The starting design was a 122-residue nanobody set against an HPF/RaiA family ribosome-associated protein from the DPANN group. The structures, and every effect on binding, were computed rather than measured.

Target sequence: MTIQLGDRIQLNNFNGLEPGELTILKKVIGNNANHFQDFTKLHLTLKEVHKTEKSQKYQIDAQLEIADKHYEAESTNFNLFFAINEVMDRLKSQIKE

Starting nanobody, numbered sequentially rather than by an antibody scheme: EVQLLESGGGEVQPGGSLRLSCAASGFLFSEYLLSWYRQAPGKQREWVSTIILKNLTLYAESVKGRFTISRDNAKNTLYLQMSSLRAEDTAVYYCAKNSGGRIFRPEYVDSWGQGTLVTVKP

Folding the sequences together gives this model.
């Protein structure tokens, strides 16, 4: 299931979160996306991995298009917000290379 | 093993202030969401406040503008500064370690403290 955050950002599998959690994530994602000049698409996919009865990790897969270039990154963390920040930082590092 | 030890509760008159502390151990303190919940007599445990990332804080509507959550990662300590206290704030306050990025509900908590009682006199 897909959620659009503006025209260029797509969130996949984020619809299982509480509305308040999603609102916070949209703000975090939007703030990070301001660092990508002239991007055409940013797709983030949430996966729940290493599940137990009481815990799980969150994996964020990211695909970023700037002009003709494609960048991909992945992050996994118990803290969903840290996973988002980390995956965005990894994309920023690839662009500078 | 995870340990969460609350302190700072007590009796206070309406309009008063208290600062709660929660000493944490047994996990990477800076990598988890940390929350305060409270349970008034005869009620379900309810979410009060959560600190996310370094400086992203959330509050229940009933405490906005009166309570401030903070943490000191060097001391592995979570704080709740409470001011303008009201009788309806009377409850046992619990420090909580959330499971990942899920917040607002007690079922998202994987570790609780023992609780500290806050009593606001009528």
């Amino acid at each position: 299931m897909t959620i659009q955050l503006g025209d260029r950002i797509q969130l996949n599998n984020f619809n299982g979160l509480e509305p308040g959690e999603l609102t916070i994530l949209k703000k975090v994602i939007g703030n990070n996306a301001n660092h990508f000049q002239d991007f055409t698409k940013l797709h983030l996919t949430l996966k729940e991995v290493h599940k137990t009865e009481k815990s799980q990790k969150y994996q964020i897969d990211a695909q970023l298009e700037i002009a003709d270039k494609h960048y991909e990154a992945e992050s996994t963390n118990f803290n969903l917000f840290f996973a988002i920040n980390e995956v965005m930082d990894r994309l920023k590092s690839q662009i500078k290379e | 093993e995870v340990q969460l030890l609350e302190s700072g509760g007590g009796e206070v008159q309406p309009g008063g202030s208290l600062r709660l502390s929660c000493a944490a151990s047994g996990f990477l303190f800076s990598e988890y969401l940390l929350s305060w919940y409270r349970q008034a007599p005869g009620k379900q445990r309810e979410w009060v406040s959560t600190i996310i990332l370094k400086n992203l804080t959330l509050y229940a509507e009933s405490v906005k503008g009166r309570f401030t959550i903070s943490r000191d990662n060097a001391k592995n300590t979570l704080y709740l500064q409470m001011s303008s206290l009201r009788a309806e704030d009377t409850a046992v306050y619990y420090c909580a370690k959330n499971s990942g990025g899920r917040i607002f509900r007690p079922e998202y908590v994987d570790s609780w403290g023992q609780g500290t009682l806050v009593t606001v006199k009528p």

The binder covered two kinds of surface. Its Glu31 and Leu33 in CDR1, with Ile52, Leu53, Leu56 and Leu58 in CDR2, lay over a hydrophobic patch formed by target Ile24, Phe81 and Phe82. CDR3 met an acidic patch around target Glu18 and Glu21.

The first variant, Arg102Gly, removed a CDR3 side chain that formed a salt bridge with target Glu21 and rested against Tyr58. Predicted binding worsened. The binder could not be placed reliably, but the long, positively charged arginine had probably suited the acidic patch.

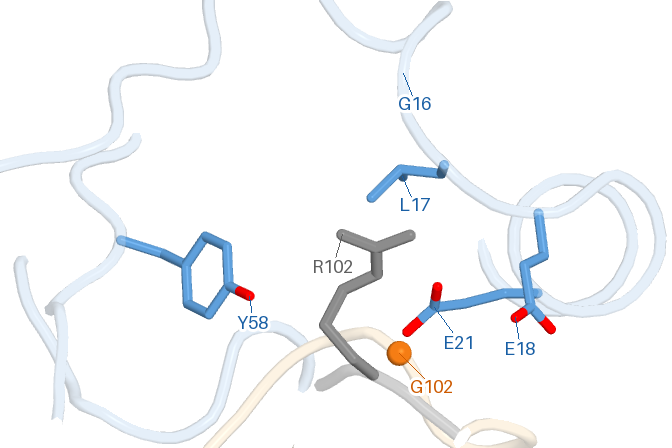
Arg102Gly is shown with the old side chain in gray, the new residue in orange, and target Gly16, Leu17, Glu18, Glu21 and Tyr58 in blue. These views use one predicted model apiece and draw its polar contacts as dashes; the description keeps to bonds found in a majority of the models.

Arg102Asn exchanged the same arginine for a short amide, and rendered the binder less potent in the prediction. No dependable arrangement emerged; polarity alone was apparently no substitute for arginine.

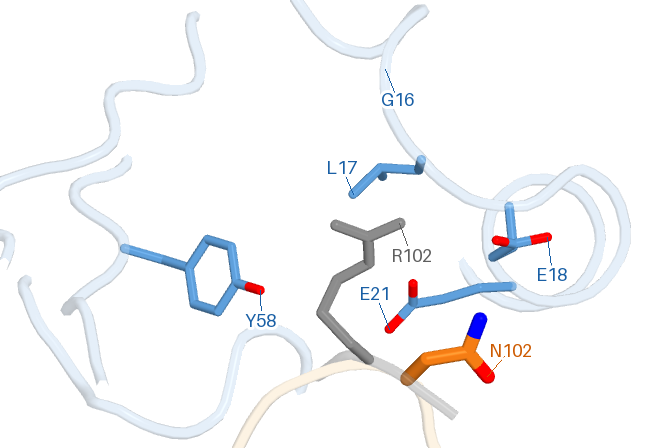
Arg102Asn is shown with target Glu18, Glu21 and Tyr58.

Arg105Tyr replaced another CDR3 arginine, which paired with target Glu18. It seemed to leave predicted affinity lower. The new contacts were uncertain, though losing a positive charge beside a glutamate was a plausible cause.

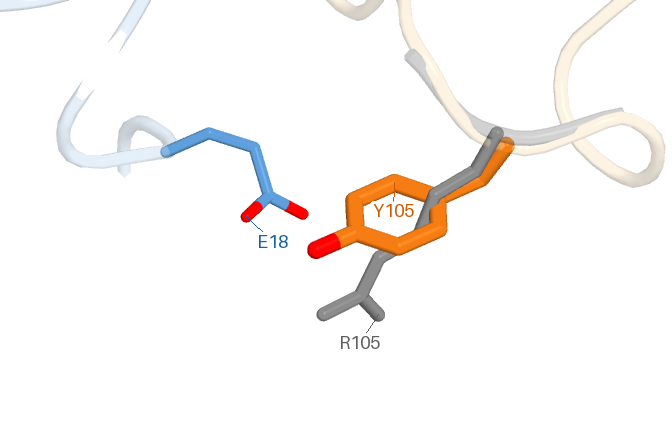
Arg105Tyr, laid onto the earlier design's pose, is shown with target Glu18.

Next came Arg102Gln, a longer amide in place of the arginine beside target Glu21 and Tyr58. Relative to the starting sequence, which remained the working design, computed affinity was lowered. The complex was poorly defined, and added length apparently did not make up for the missing guanidinium group.

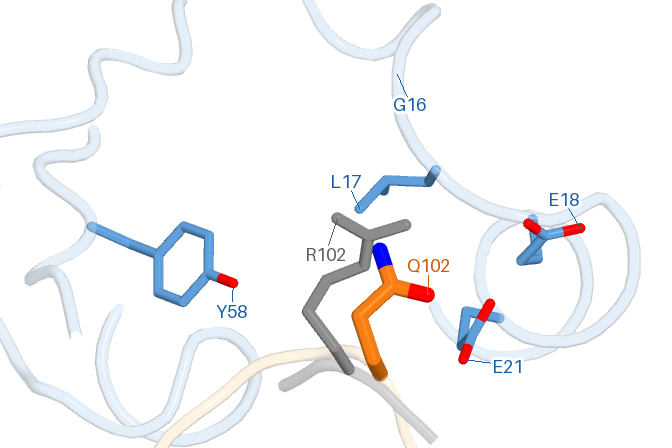
Arg102Gln is shown with target Glu18, Glu21 and Tyr58.

Gly101Tyr put an aromatic ring on a CDR3 residue that had only grazed target Glu21, Tyr58 and the stretch from Phe78 to Phe81. Predicted binding improved greatly, and this became the working design. The tyrosine lay against target Leu17, Glu18, Glu21, Tyr58, Leu80 and Phe81, and hydrogen-bonded to the Glu18 backbone. It probably filled a space that glycine had left empty between the two patches.

Other binder residues adjusted. Leu53 reached target Asn85, and Phe104 gained contact with Ile24 and a backbone hydrogen bond to Glu21, while Ile52 lost Ile24 and Arg102 lost its salt bridge.

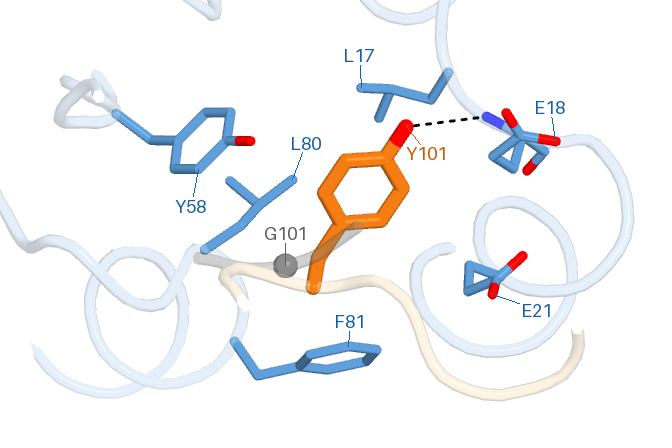
Gly101Tyr is shown with target Leu17, Glu18, Glu21, Tyr58, Leu80 and Phe81.

Gly100Ile enlarged the neighboring glycine, which lightly brushed target Tyr58, Phe78, Asn79 and Leu80. It rendered the modelled binder far less potent. No clear binding mode remained, perhaps because a branched side chain crowded the site or restricted a backbone turn that glycine allowed.

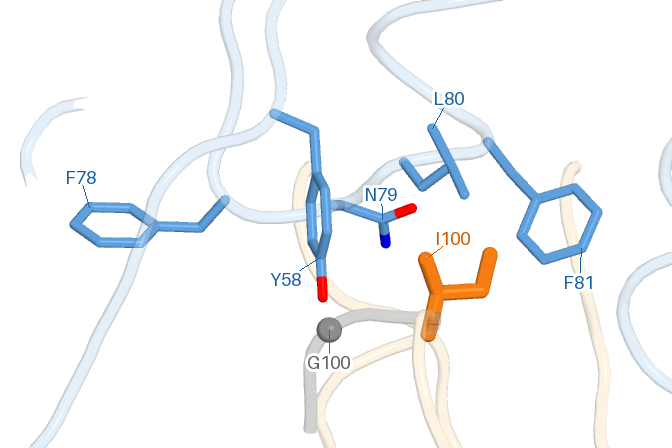
Gly100Ile is shown with target Tyr58 and Phe78 through Phe81.

Glu31Tyr changed a CDR1 residue that now only skimmed target Asn79 and Phe82. It appeared to leave expected affinity about where it was, and was not kept. The tyrosine made the same faint contacts, suggesting that its ring found little extra surface to cover.

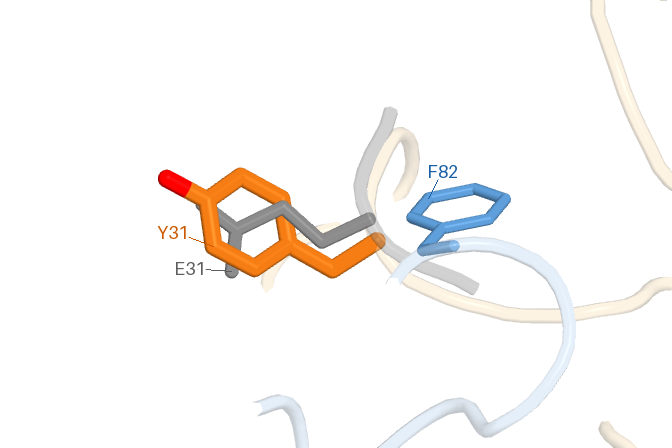
Glu31Tyr is shown with target Phe82.

In Ser30Gly, the binder gave up a serine that scarcely reached target Phe82. Predicted affinity was neither appreciably raised nor lowered, and serine stayed. Glycine was just as peripheral, so the hydroxyl had probably contributed little.

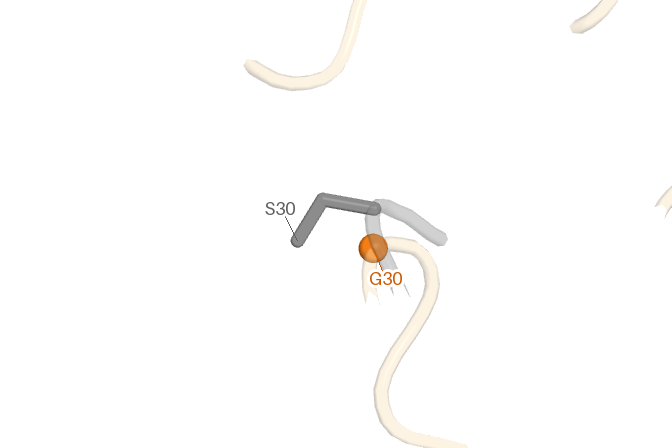
Ser30Gly is shown with no target residue close enough to be drawn.

Leu53Ile moved the branch point of a CDR2 side chain lying against target Phe82 and Asn85. Computed binding held, and the working design was unchanged. Isoleucine kept both contacts, consistent with its similar size and hydrophobicity.

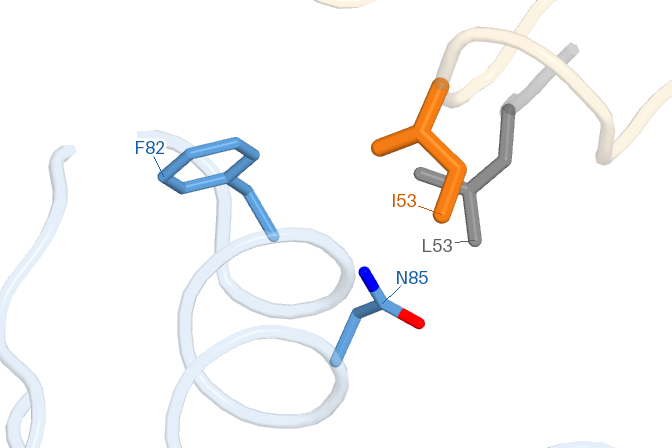
Leu53Ile is shown with target Phe82 and Asn85.

Arg102Ser shortened the arginine, which at this stage leaned on target Glu18 without a salt bridge. The replacement made the binder much less potent by prediction. Its placement became uncertain, and the loss suggested that arginine offered more than one particular ion pair, perhaps packing and general charge complementarity.

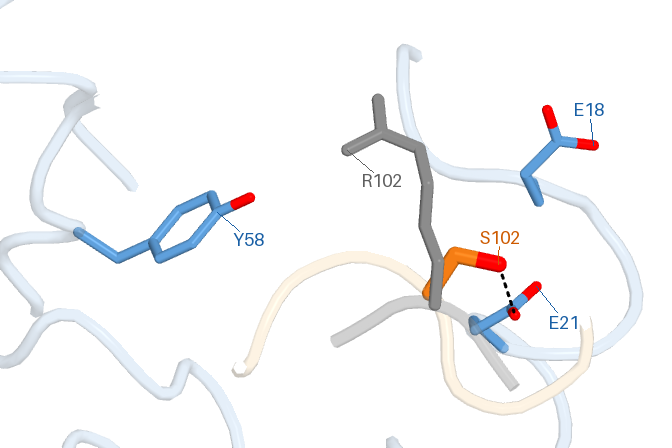
Arg102Ser is shown with target Glu18, Glu21 and Tyr58.

Leu53His put a polar ring where leucine met target Phe82 and Asn85. It seemed to leave modelled affinity much as it was, and was not adopted. Histidine retained only a glancing contact with Asn85, which implied that close packing here was dispensable.

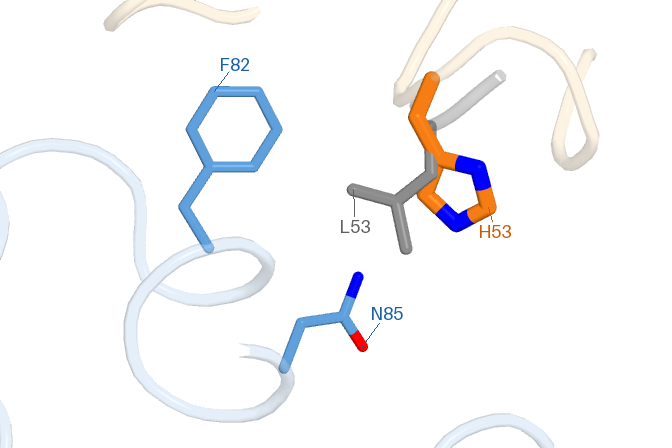
Leu53His is shown with target Phe82 and Asn85.

Ser99Arg concerned a CDR3 serine with no persistent target contact. Relative to the working design, predicted affinity was raised, and the replacement was carried forward alongside Tyr101. The arginine made no lasting contact either. Elsewhere, binder Glu31 and Tyr32 settled against target Phe78 and Ile52 regained Ile24, while Leu53 lost Asn85 and Tyr101 lost its packing and hydrogen bond with Glu18. No direct contact explained the gain; a change in loop shape or overall charge may have been responsible.

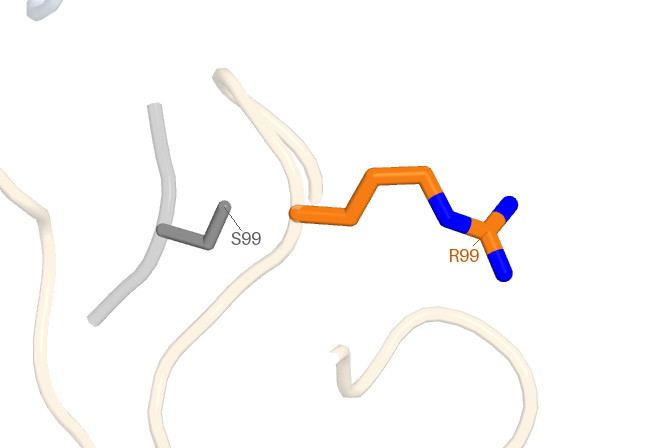
Ser99Arg is shown with no target residue near enough to be drawn.

Arg102Lys kept the charge of a residue that now hydrogen-bonded to the backbone of target Gly16 and again formed a salt bridge with Glu21. Predicted binding worsened. Lysine made neither interaction and rested on Glu18, while the contact shifts that had accompanied Ser99Arg were reversed. Charge alone seemed insufficient, probably because arginine reaches farther and donates hydrogen bonds across a broad, flat group.

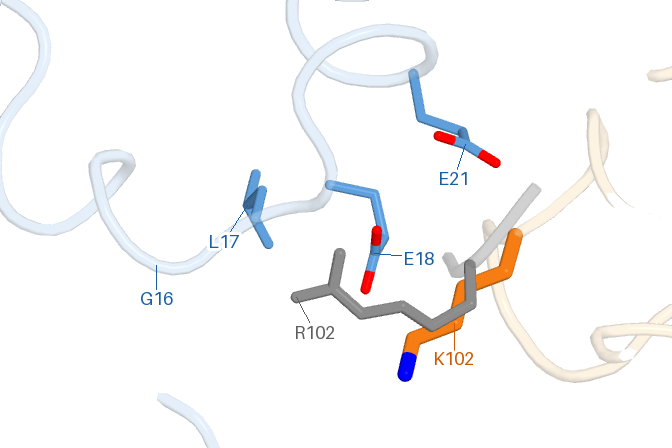
Arg102Lys is shown with target Gly16, Leu17, Glu18 and Glu21.

Tyr101Leu substituted an aliphatic side chain for the ring lying against target Leu17, Tyr58 and Leu80. It rendered the binder far less potent in the computation. No trustworthy geometry was obtained, but hydrophobicity without tyrosine's length and flat shape appeared inadequate.

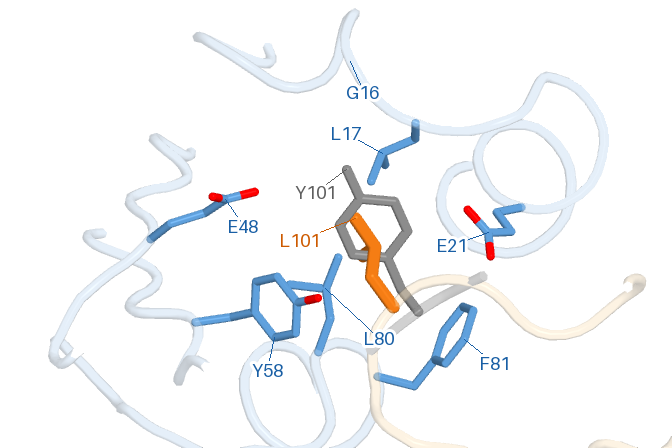
Tyr101Leu is shown with target residues including Leu17, Glu21, Tyr58, Leu80 and Phe81.

Tyr101Gly removed the same side chain altogether, and left expected affinity far lower. The binder had no well-defined position, which fitted the idea that tyrosine anchored CDR3 even with Arg99 present.

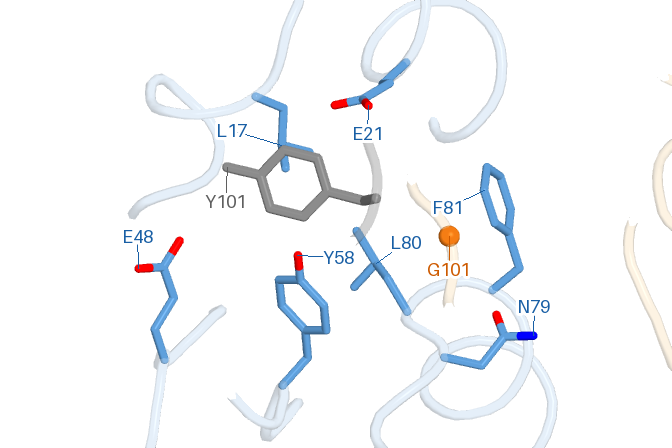
Tyr101Gly is shown with target residues including Leu17, Tyr58, Asn79, Leu80 and Phe81.

Glu31Asn shortened and neutralized the CDR1 residue now resting on target Phe78. Computed affinity was neither clearly raised nor lowered, so glutamate stayed. Asparagine kept that contact and added a backbone-to-backbone hydrogen bond with target Asn79. The negative charge here seemed unimportant.

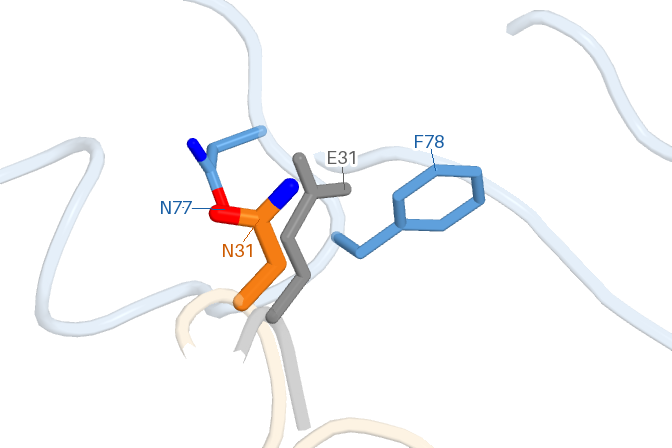
Glu31Asn is shown with target Asn77 and Phe78.

Lys54Glu and Leu58Ile were made together in CDR2, where the lysine had no consistent target contact and the leucine lay against target Ile24. Predicted binding improved, and both were kept. Glu54 likewise found no steady partner, Ile58 only grazed Ile24, and binder Tyr101 gained contact with target Glu21. These small shifts did not clearly explain the result, and neither replacement could be credited alone.

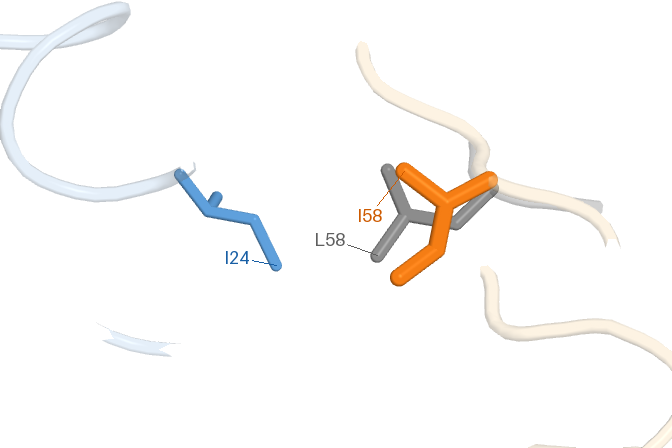
Leu58Ile is shown with target Ile24.

The best design overall therefore carried Lys54Glu, Leu58Ile, Ser99Arg and Gly101Tyr. It was predicted to bind far better than the start, with a confidently modelled interface.

Final sequence: EVQLLESGGGEVQPGGSLRLSCAASGFLFSEYLLSWYRQAPGKQREWVSTIILENLTIYAESVKGRFTISRDNAKNTLYLQMSSLRAEDTAVYYCAKNRGYRIFRPEYVDSWGQGTLVTVKP

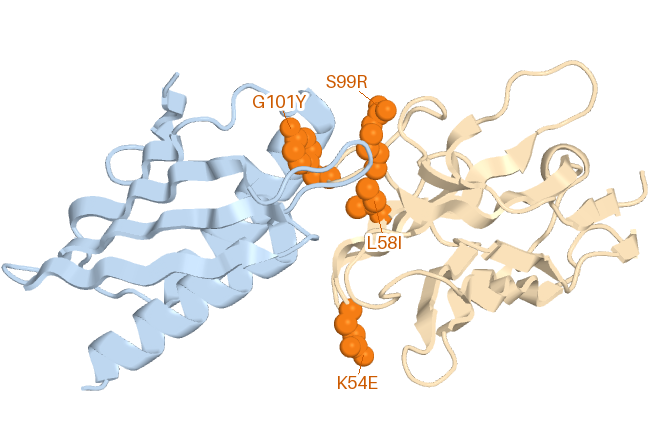
The whole final complex is shown with the target in pale blue, the binder in pale orange, and side chains that differ from the start as orange spheres.

Taken together, the predictions favored a binder anchored by three adjacent CDR3 residues: a small, flexible glycine at 100, a tyrosine at 101 among target Leu17, Tyr58, Leu80 and Phe81, and an arginine at 102 reaching target Glu21 and the Gly16 backbone. They also preferred arginine to tyrosine at 105, arginine to serine at 99, and the pair Glu54 and Ile58, although none of these was a main contact in the final interface.

Around that anchor, binder Tyr108 and the Ile103 backbone hydrogen-bonded to the acidic patch, while the largely hydrophobic Tyr32, Leu33, Ile52 and Leu53 covered target Ile24, Phe78, Phe81 and Phe82. Binder positions 30, 31 and 53 tolerated the replacements tried but gained nothing from them. The changes to avoid, by these predictions, were branched bulk at 100, a smaller nonaromatic residue at 101, and giving up arginine at 102, even for lysine.